A tyrosine stands partway along a helix near the C-terminus of this target, with hydrophobic side chains and a pair of arginines for neighbours. The target is an RNA methyltransferase from Chloroflexota, possibly just one domain of it, and the binder is a 75-residue helical minibinder. Every structure and binding outcome here comes from computation, not from experiment.

Target sequence: MPYTPITSTQNNKVKLAVKLRGKRGRDQESRFLVDYHRDMERALHHGYQLDFALYCEALASEDDNVLVTALPNHRVYEVPESVMQKAAYRQNPGGILGVMHQKAVPHIQQMTAHDKPLLGLVNLQKPGNIGALLRTADATGFTTLLIDTTLDLYNPNIIRSSTGTCFLDTIYHATTQEAIDFFRQNAYRVISAHLDGTTSLFDTILTGRSAIILGTEDIGLDAIWVSHCDTLVKIPMIGHIADSLNVSVSGAVFMYEALRQRLATT

Starting binder: DDDDDLTPAEKRLLKQIKAAVVRLFLKKYANGPNAAEARQIGERMLEYLNNDDDDDDEFMSEDLFESWRKLRSLV

Structure prediction before any mutation:
């Protein structure tokens, strides 16, 4: 099946793709870029709608080709390498670039099941850390709550670092006060991760309705999360050089210990 | 990206934690209806996770994600 060609970098679809590399463009157009077949497949599976795809046969992997044949023909545009290089986010683009419509991240009050363990991310800013934490949350069965944290989940760096888990329906948002009220109203134990924690992680019960709260990369959790937690918890450190772990590693340690406890008790 | 700058010790810690969880998962479901398939998948995952070399070859990274999804689906 031949695809409609686009040979000019001045084509409006190419200009749109370039615009979507930035947050302003994504906000204005309510769309985003997906430049890897696995992530596009995950977005489609979770009900995201494709606006169009740019396809460059010269750059395409076998997986790209399988994906593109499954897309509606009229939404696929064939492009030369020069156009793909202009449109794509990465230095070395693959053979497919999707433009997809965003979904709104639901507010915590829209959550219908209150028996899942929660991961609260307070004021996190770095896309790579957010993406890695989302990936680990999926692997360990956590629902993620973005607390005063960016809702720009369609940042290409978040999509890539999350390996497409940012498209899951297990991500909610709240302000700090909304989150604290939610935890109180729903009998969640609030477990704040902190270097000055008085309880070791391995002595902390993480089963049941537990919310693990992680703070910013630089300054950690502010006073409200220290004063409103049920337990202030640290990961024991025995090394001589590092005084803290990367937040994505800290979160992984907490979430896998919680999973370990669930597996051991049931 | 900042996440790509994890120290070798942090990478090893993550592998060790994941391996411990995989082993417990296999023990818990050892007598389940899908135990043989779960064991096969889990043992492949443990081969990668127990490798103390710093080479994270491309197979293990993406295949680990799919293996974990499949392992969870068997229970």
């Amino acid at each position: 099946m031949p695809y409609t060609p686009i040979t000019s970098t001045q084509n409006n679809k190419v200009k749109l793709a370039v615009k979507l590399r930035g947050k302003r463009g994504r906000d204005q157009e309510s769309r985003f870029l997906v430049d890897y077949h696995r992530d596009m497949e995950r977005a489609l599976h979770h009900g995201y709608q494709l606006d169009f795809a740019l396809y460059c046969e010269a750059l395409a992997s076998e997986d790209d080709n399988v994906l593109v044949t499954a897309l509606p023909n009229h939404r696929v545009y064939e492009v030369p390498e020069s156009v793909m290089q202009k449109a794509a986010y990465r230095q070395n683009p693959g053979g497919i670039l999707g433009v997809m419509h965003q979904k709104a991240v639901p507010h915590i009050q829209q959550m219908t099941a209150h028996d899942k363990p929660l991961l609260g991310l307070v004021n996190l800013q770095k896309p790579g850390n957010i993406g890695a934490l989302l990936r680990t949350a999926d692997a360990t069965g956590f629902t993620t709550l973005l607390i005063d944290t960016t809702l720009d989940l369609y940042n290409p760096n978040i999509i890539r670092s999350s390996t497409g888990t940012c498209f899951l329906d297990t991500i909610y948002h709240a302000t700090t006060q909304e989150a604290i009220d939610f935890f109180r109203q729903n009998a969640y134990r609030v477990i704040s991760a902190h270097l000055d924690g008085t309880t070791s992680l391995f002595d902390t019960i993480l089963t049941g309705r537990s919310a693990i709260i992680l703070g910013t990369e630089d300054i950690g959790l502010d006073a409200i999360w220290v004063s409103h937690c049920d337990t202030l918890v640290k990961i024991p450190m025995i090394g001589h050089i590092a005084d803290s772990l990367n937040v994505s590693v800290s979160g992984a340690v907490f979430m896998y210990e919680a999973l370990r406890q669930r597996l051991a008790t049931t | 990206d900042d996440d790509d700058d994890l120290t070798p010790a942090e990478k090893r810690l993550l592998k060790q934690i994941k391996a411990a969880v995989v082993r417990l998962f296999l023990k818990k479901y050892a007598n389940g209806p899908n135990a043989a398939e779960a064991r096969q998948i889990g043992e492949r995952m443990l081969e990668y996770l127990n490798n103390d070399d710093d080479d994270d070859d491309e197979f293990m990274s993406e295949d680990l994600f799919e293996s974990w999804r499949k392992l969870r689906s068997l229970v």

That tyrosine is the target's Tyr256. In the starting model, the binder's first helix runs past it, covering target residues from Val249 to Ala264. The binder's third helix reaches across to the target's Arg42, Asp138 and Ala139. Each variant is built on the best design so far and compared with it, and all replacements are in the binder.

The first variant is Trp68Ile. The tryptophan, in the third helix, hydrogen-bonds to the backbone of the target's Ala139 and packs against Ala139 and Leu259. This variant underperforms in silico, and the starting design stays. It has no reliable docked position, so there are no new contacts to inspect. Isoleucine is hydrophobic too, but it is shorter and its side chain cannot donate a hydrogen bond, and either difference could matter.

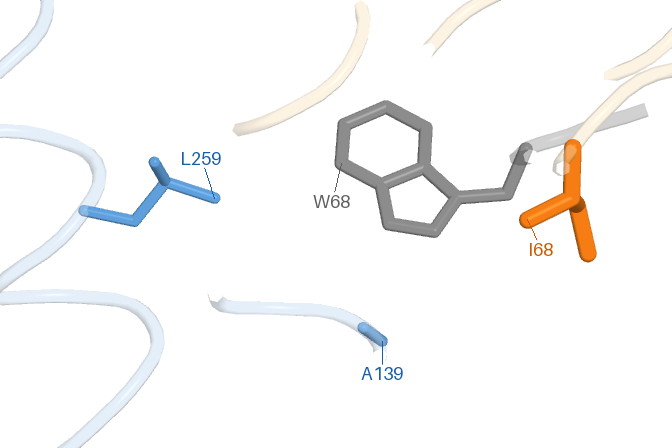
Trp68Ile laid onto the earlier design's pose near Ala139 and Leu259, with the old side chain gray, the new one orange and target residues blue. Throughout, dashed lines are the polar contacts of just the one model drawn; the discussion ignores those that don't recur across predictions.

Ser61Trp changes a third-helix residue that has no consistent contact with the target. The modelled interface improves, and this becomes the best design so far. The tryptophan makes no steady contact either, but the binder's Phe65 now packs against the target's Arg135 and Ala139, and the binder's Arg69 comes close to the similarly charged Arg42. The benefit is probably indirect, perhaps a change in how the helix sits.

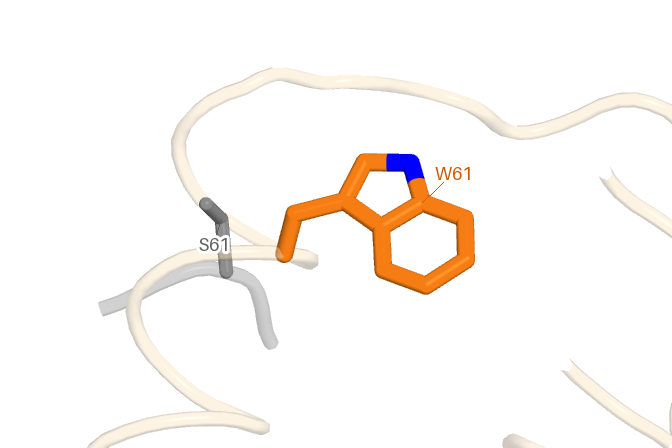
Ser61Trp, with no target residue near enough to be drawn.

Trp68Ile comes up again, now with Trp61 present. The original tryptophan still bonds to the Ala139 backbone and touches Ala139 and Leu259. Predicted affinity is much lower, and again the binder cannot be placed with confidence. The second tryptophan, at 61, evidently does not stand in for the one at 68.

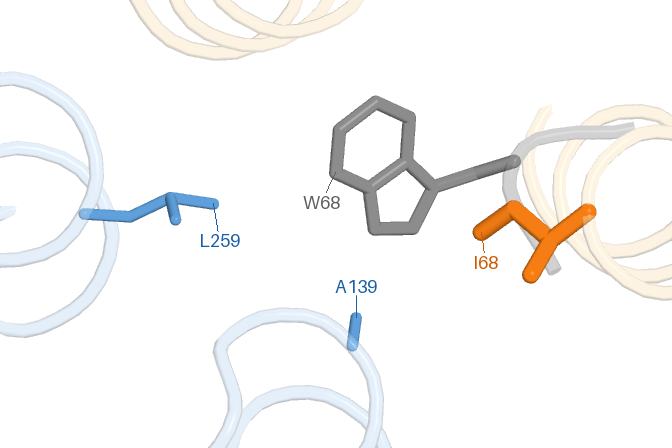
Trp68Ile overlaid on the earlier design's pose, beside the target's Ala139 and Leu259.

Next is Glu10Asp/Arg69Phe. Glu10, in the first helix, rests on the target's Leu245 and Val249 and hydrogen-bonds to the backbone of Asn246, while Arg69 sits near the target's Arg42. The pair is predicted to diminish binding sharply and is dropped. No dependable pose emerges. Removing a positive charge near Arg42 might seem helpful, but aspartate may be too short to reach Asn246, and this variant cannot separate the two effects.

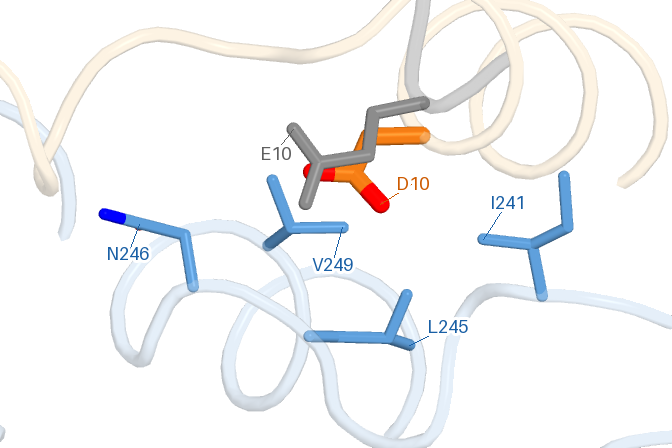
The Glu10Asp replacement, with the target's Ile241, Leu245, Asn246 and Val249.

Glu10Asp/Phe65Leu combines the same shortening of Glu10 with a smaller hydrophobic residue in place of Phe65, which lies against the target's Arg135 and Ala139. The modelled interface deteriorates badly, leaving no trustworthy pose. Glu10Asp is common to both double variants, which makes it a suspect without clearing either partner.

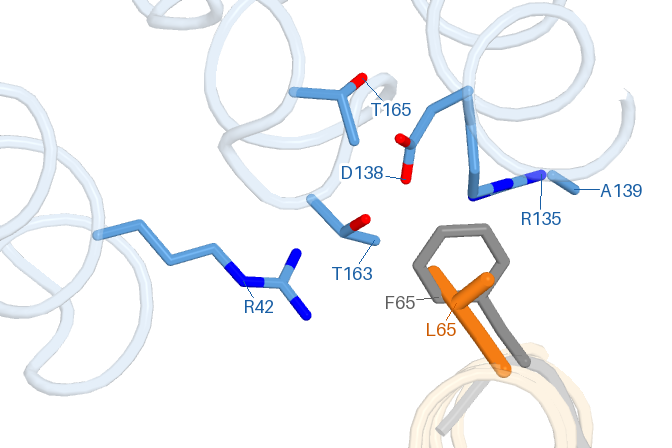
Phe65Leu superposed on the earlier design's pose, among the target's Arg42, Arg135, Asp138, Ala139, Thr163 and Thr165.

Lys28Thr alters the far end of the first helix, where the lysine lies against the target's Leu263. It is expected to reduce affinity greatly, and the variant finds no well-defined position on the target. Lysine's long hydrocarbon stem can cover a leucine while its charge stays in water. Threonine probably lacks that reach, and its branching near the backbone also suits a helix less well.

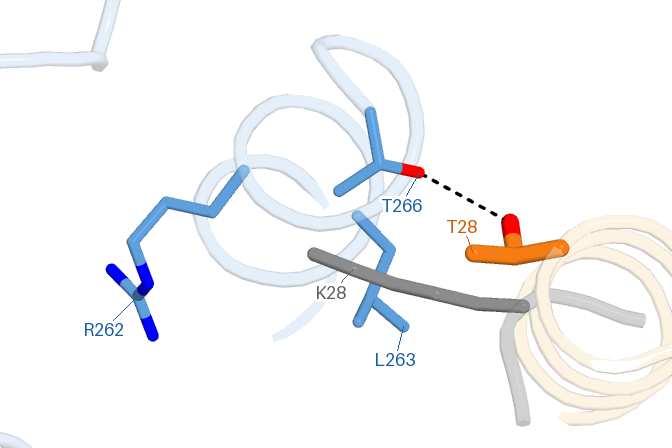
Lys28Thr near the target's Arg262, Leu263 and Thr266.

Leu64Ile swaps one isomer for another at a third-helix position with no regular target contact. This variant outperforms the best design so far in silico and takes its place, so Trp61 and Ile64 both carry forward. The isoleucine also stays off the target, and the contacts do not explain the gain.

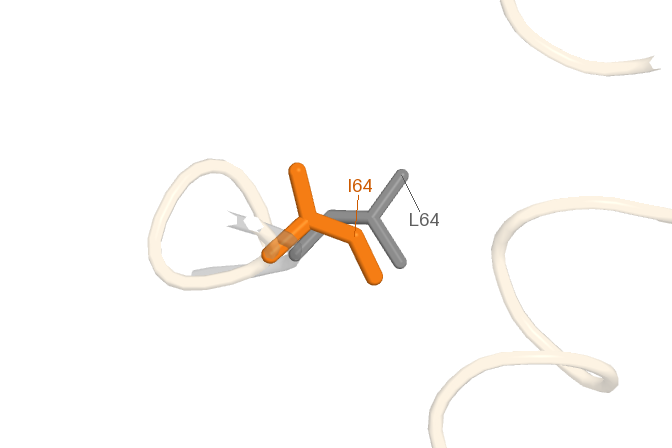
Leu64Ile, which has no target residue within drawing distance.

Trp68Phe puts a different aromatic ring at the position that meets the target's Ala139 and Leu259 and bonds to the Ala139 backbone. Predicted affinity falls steeply, with no reliable pose to examine. Phenylalanine and isoleucine both lack the indole NH and the full bulk of tryptophan. The likely requirement is that hydrogen bond, that size, or both, since a hydrophobic or aromatic side chain alone does not suffice.

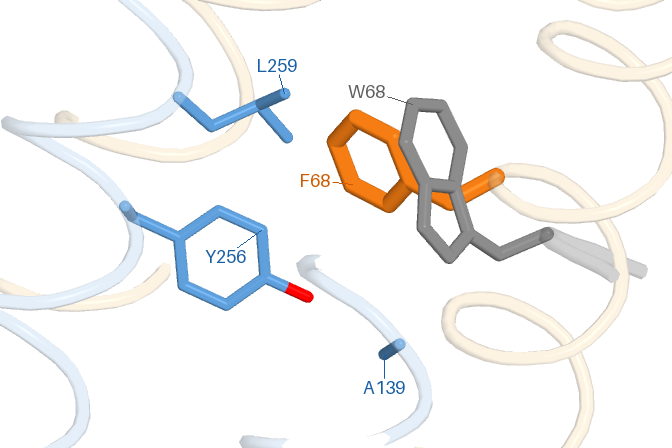
Trp68Phe with the target's Ala139, Tyr256 and Leu259.

Arg72Met acts one helical turn further on. The arginine hydrogen-bonds to the backbone of the target's Asp138 and Ala139 and also packs against Ala139. The replacement is predicted to diminish binding substantially, and the docking becomes uncertain. Methionine keeps much of the length and flexibility, but it has nothing to donate to backbone carbonyls and no charge to complement Asp138.

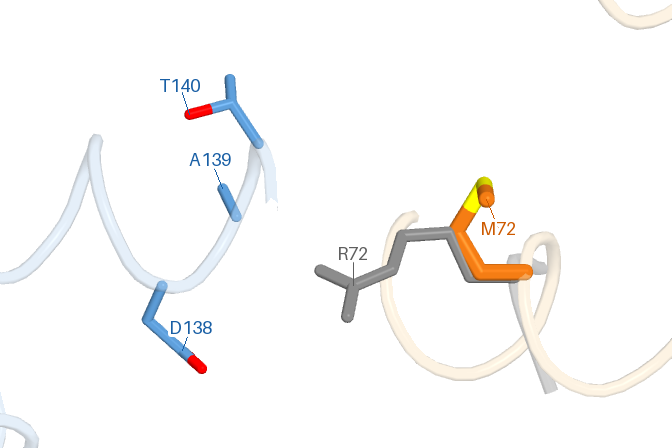
Arg72Met beside the target's Asp138, Ala139 and Thr140.

Arg72Leu puts a shorter, branched side chain in place of that same arginine and its bonds to Asp138 and Ala139. In silico it underperforms by a wide margin, again without a credible pose. Two differently shaped hydrophobic residues give the same result, suggesting that the guanidinium group is what this spot needs.

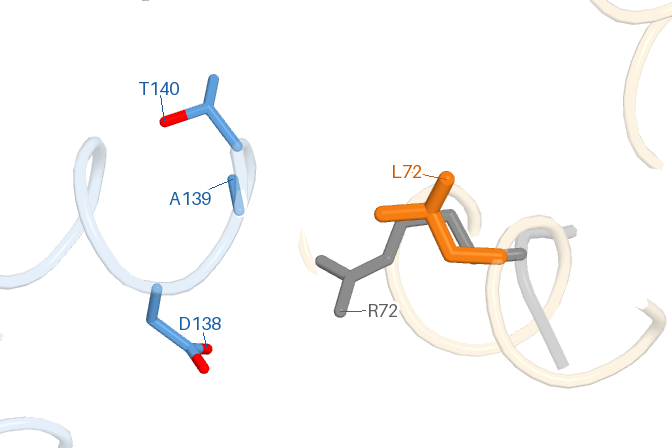
Arg72Leu facing Asp138, Ala139 and Thr140 of the target.

Asp5Pro/Lys28Arg changes a residue in the binder's N-terminal loop that has no steady target contact, along with the lysine that touches Leu263. Predicted affinity is lower, so neither replacement is kept. Yet Arg28 still packs on Leu263 and adds hydrogen bonds to its backbone and to Thr266. Pro5 stays clear of the target, while the binder's Asp4 gains a salt bridge to the target's Lys126. These contacts do not account for the decline, and either replacement could be responsible. Extra hydrogen bonds in a model do not guarantee a better design.

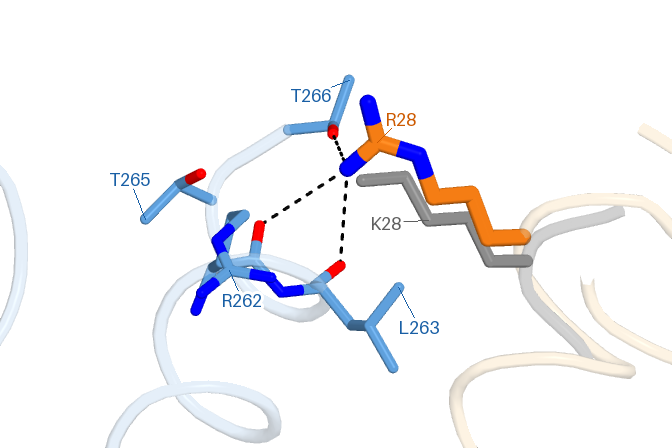
The Lys28Arg replacement, with the target's Arg262, Leu263, Thr265 and Thr266.

Leu6Lys puts a charge in the loop just before the first helix, where the leucine nestles against the target's Asn246 and Val249. The modelled interface deteriorates severely, and the leucine stays. Lysine still touches Val249 but loses Asn246. A plausible reading is that a flexible, charged side chain fits this partly hydrophobic corner less well than a compact, nonpolar one.

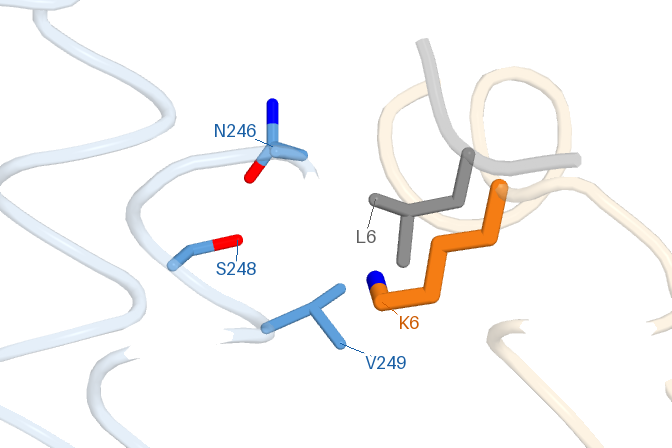
Leu6Lys next to the target's Asn246, Ser248 and Val249.

Asp1Gln removes a negative charge from the binder's first residue, which has no lasting contact with the target. Predicted affinity is essentially unchanged, and the replacement is not adopted. The glutamine only grazes the target's Arg160, as might be expected of a loose chain end that contributes little.

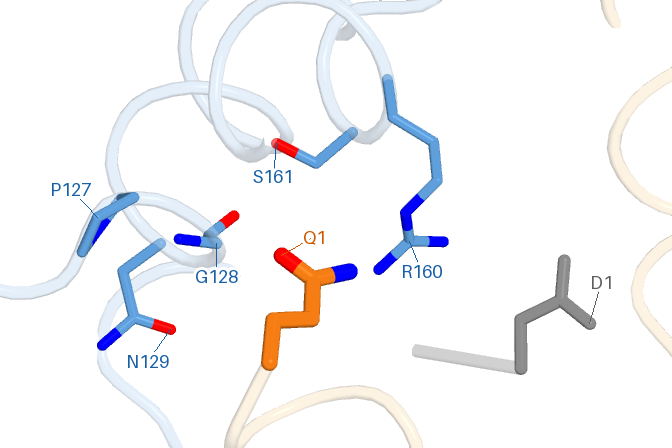
Asp1Gln, with the old binder laid onto the new pose, near the target's Pro127, Gly128, Asn129, Arg160 and Ser161.

Leu24Glu/Phe65Asn makes two hydrophobic interface residues polar. Leu24, in the first helix, lies against the target's Arg260, Leu263 and Ala264, and Phe65 against Arg135 and Ala139. The combination is predicted to boost binding greatly and becomes the best design so far. Glu24 keeps the leucine's neighbours, Asn65 has no steady target contact, and the binder shifts position. Its Ile17 trades the target's Val253 for Glu257, and its Ala20 reaches Arg260. Meanwhile its Leu6 leaves Val249, and its Glu66 loses a salt bridge to Arg42. Glutamate near Arg260 looks attractive electrostatically, but no salt bridge appears there. The gain may come from the new seating, and neither replacement can take the credit alone.

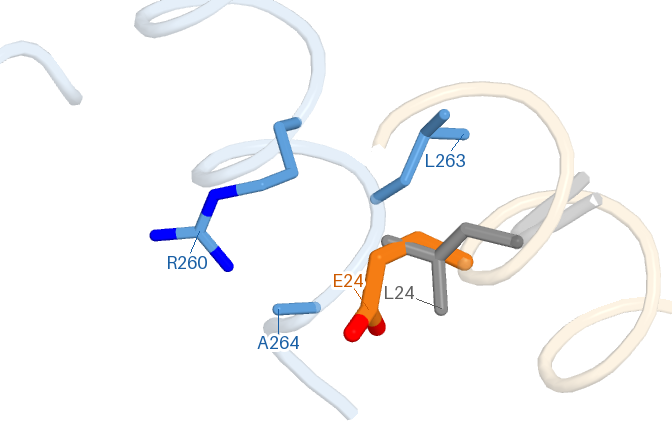
The Leu24Glu replacement, with the target's Arg260, Leu263 and Ala264.

Val75Leu enlarges the binder's C-terminal residue, which makes no consistent contact with the target. It is expected to reduce affinity and is set aside. The leucine does not engage the target either, so the contacts offer no explanation.

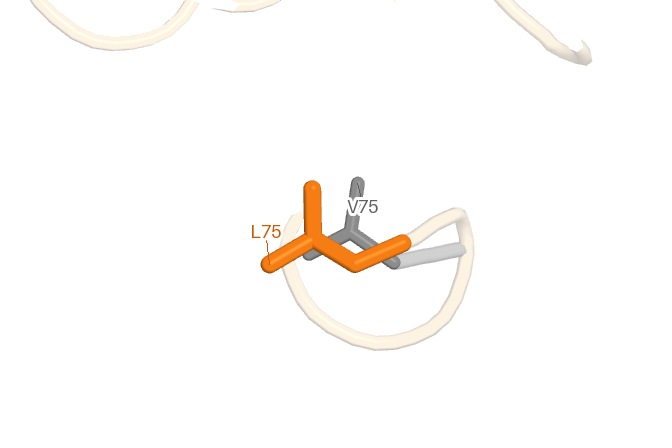
Val75Leu, with no target residue close enough to show.

Glu10Asp now appears by itself, shortening the side chain that lies on the target's Leu245 and Val249 and bonds to the Asn246 backbone. The variant underperforms in silico, so the glutamate remains. Aspartate holds on to Val249 but loses Leu245 and the hydrogen bond. The binder's Ala9 also comes away from the target's Ile241, and its Ile17 from Glu257. With charge unchanged, reach is the likely issue. This fits the two earlier double variants, though it may not explain their larger losses in full.

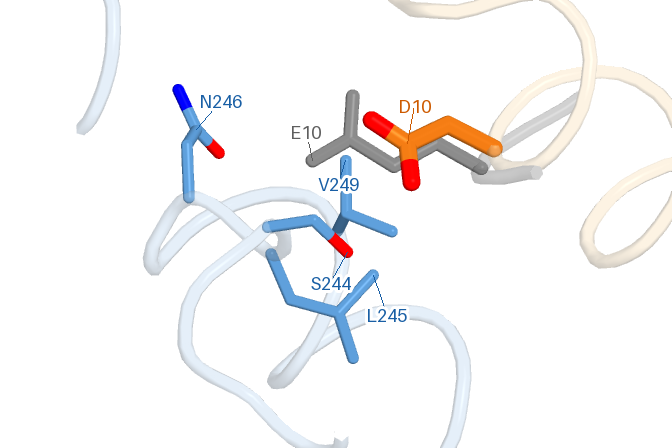
Glu10Asp alongside the target's Ser244, Leu245, Asn246 and Val249.

Glu24Ala trims the glutamate that touches the target's Arg260, Leu263 and Ala264. The modelled interface fares about the same, and Glu24 is retained. Alanine reaches only Leu263, so the glutamate's charge and other contacts seem dispensable. The earlier large gain may therefore owe more to removing Leu24, to Phe65Asn, or to the two together.

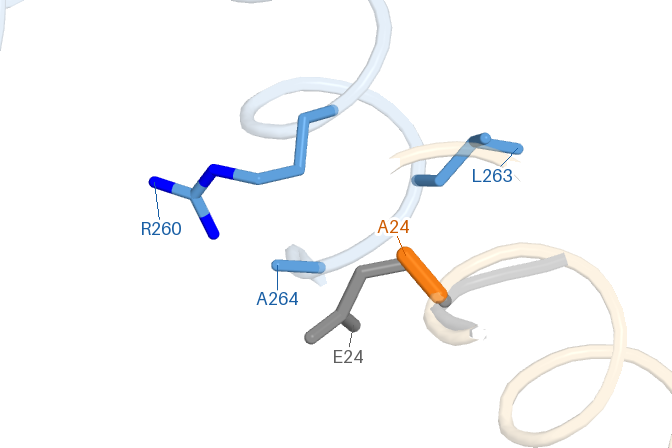
Glu24Ala opposite the target's Arg260, Leu263 and Ala264.

The best design overall is Leu24Glu/Ser61Trp/Leu64Ile/Phe65Asn. It far outperforms the starting binder in silico, and its interface is predicted with confidence.

Final binder: DDDDDLTPAEKRLLKQIKAAVVREFLKKYANGPNAAEARQIGERMLEYLNNDDDDDDEFMWEDINESWRKLRSLV

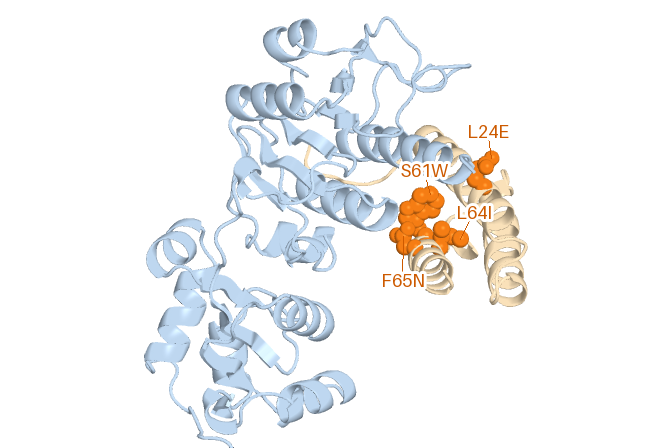
The whole final complex, with the target pale blue, the binder pale orange and the side chains that differ from the start as orange spheres.

For this target, the predictions favor a binder helix laid along the surface from Val249 to Ala264. The binder's Leu13, Leu14, Ile17, Val21 and Phe25 supply a hydrophobic face for the target's Val249, Val253, Tyr256, Leu259 and Leu263, and its Lys18 also lies on Tyr256, although none of these binder positions is varied here. At one end, position 10 favors glutamate, long enough to reach the target's Asn246 backbone. At the other, position 28 favors a long side chain over Leu263, with lysine the best supported. On the third helix, the predictions favor tryptophan at 68 and arginine at 72, both able to hydrogen-bond to the target's backbone around Asp138 and Ala139.

They argue against shortening 10 or 28, against purely hydrophobic substitutes at 68 or 72, and against lysine at 6, at least in the earlier pose. Large hydrophobic residues are not needed at 24 and 65: glutamate or alanine at 24 does well alongside asparagine at 65. Away from the contact surface, the models prefer Trp61, Ile64 and Val75, for reasons the contacts leave open.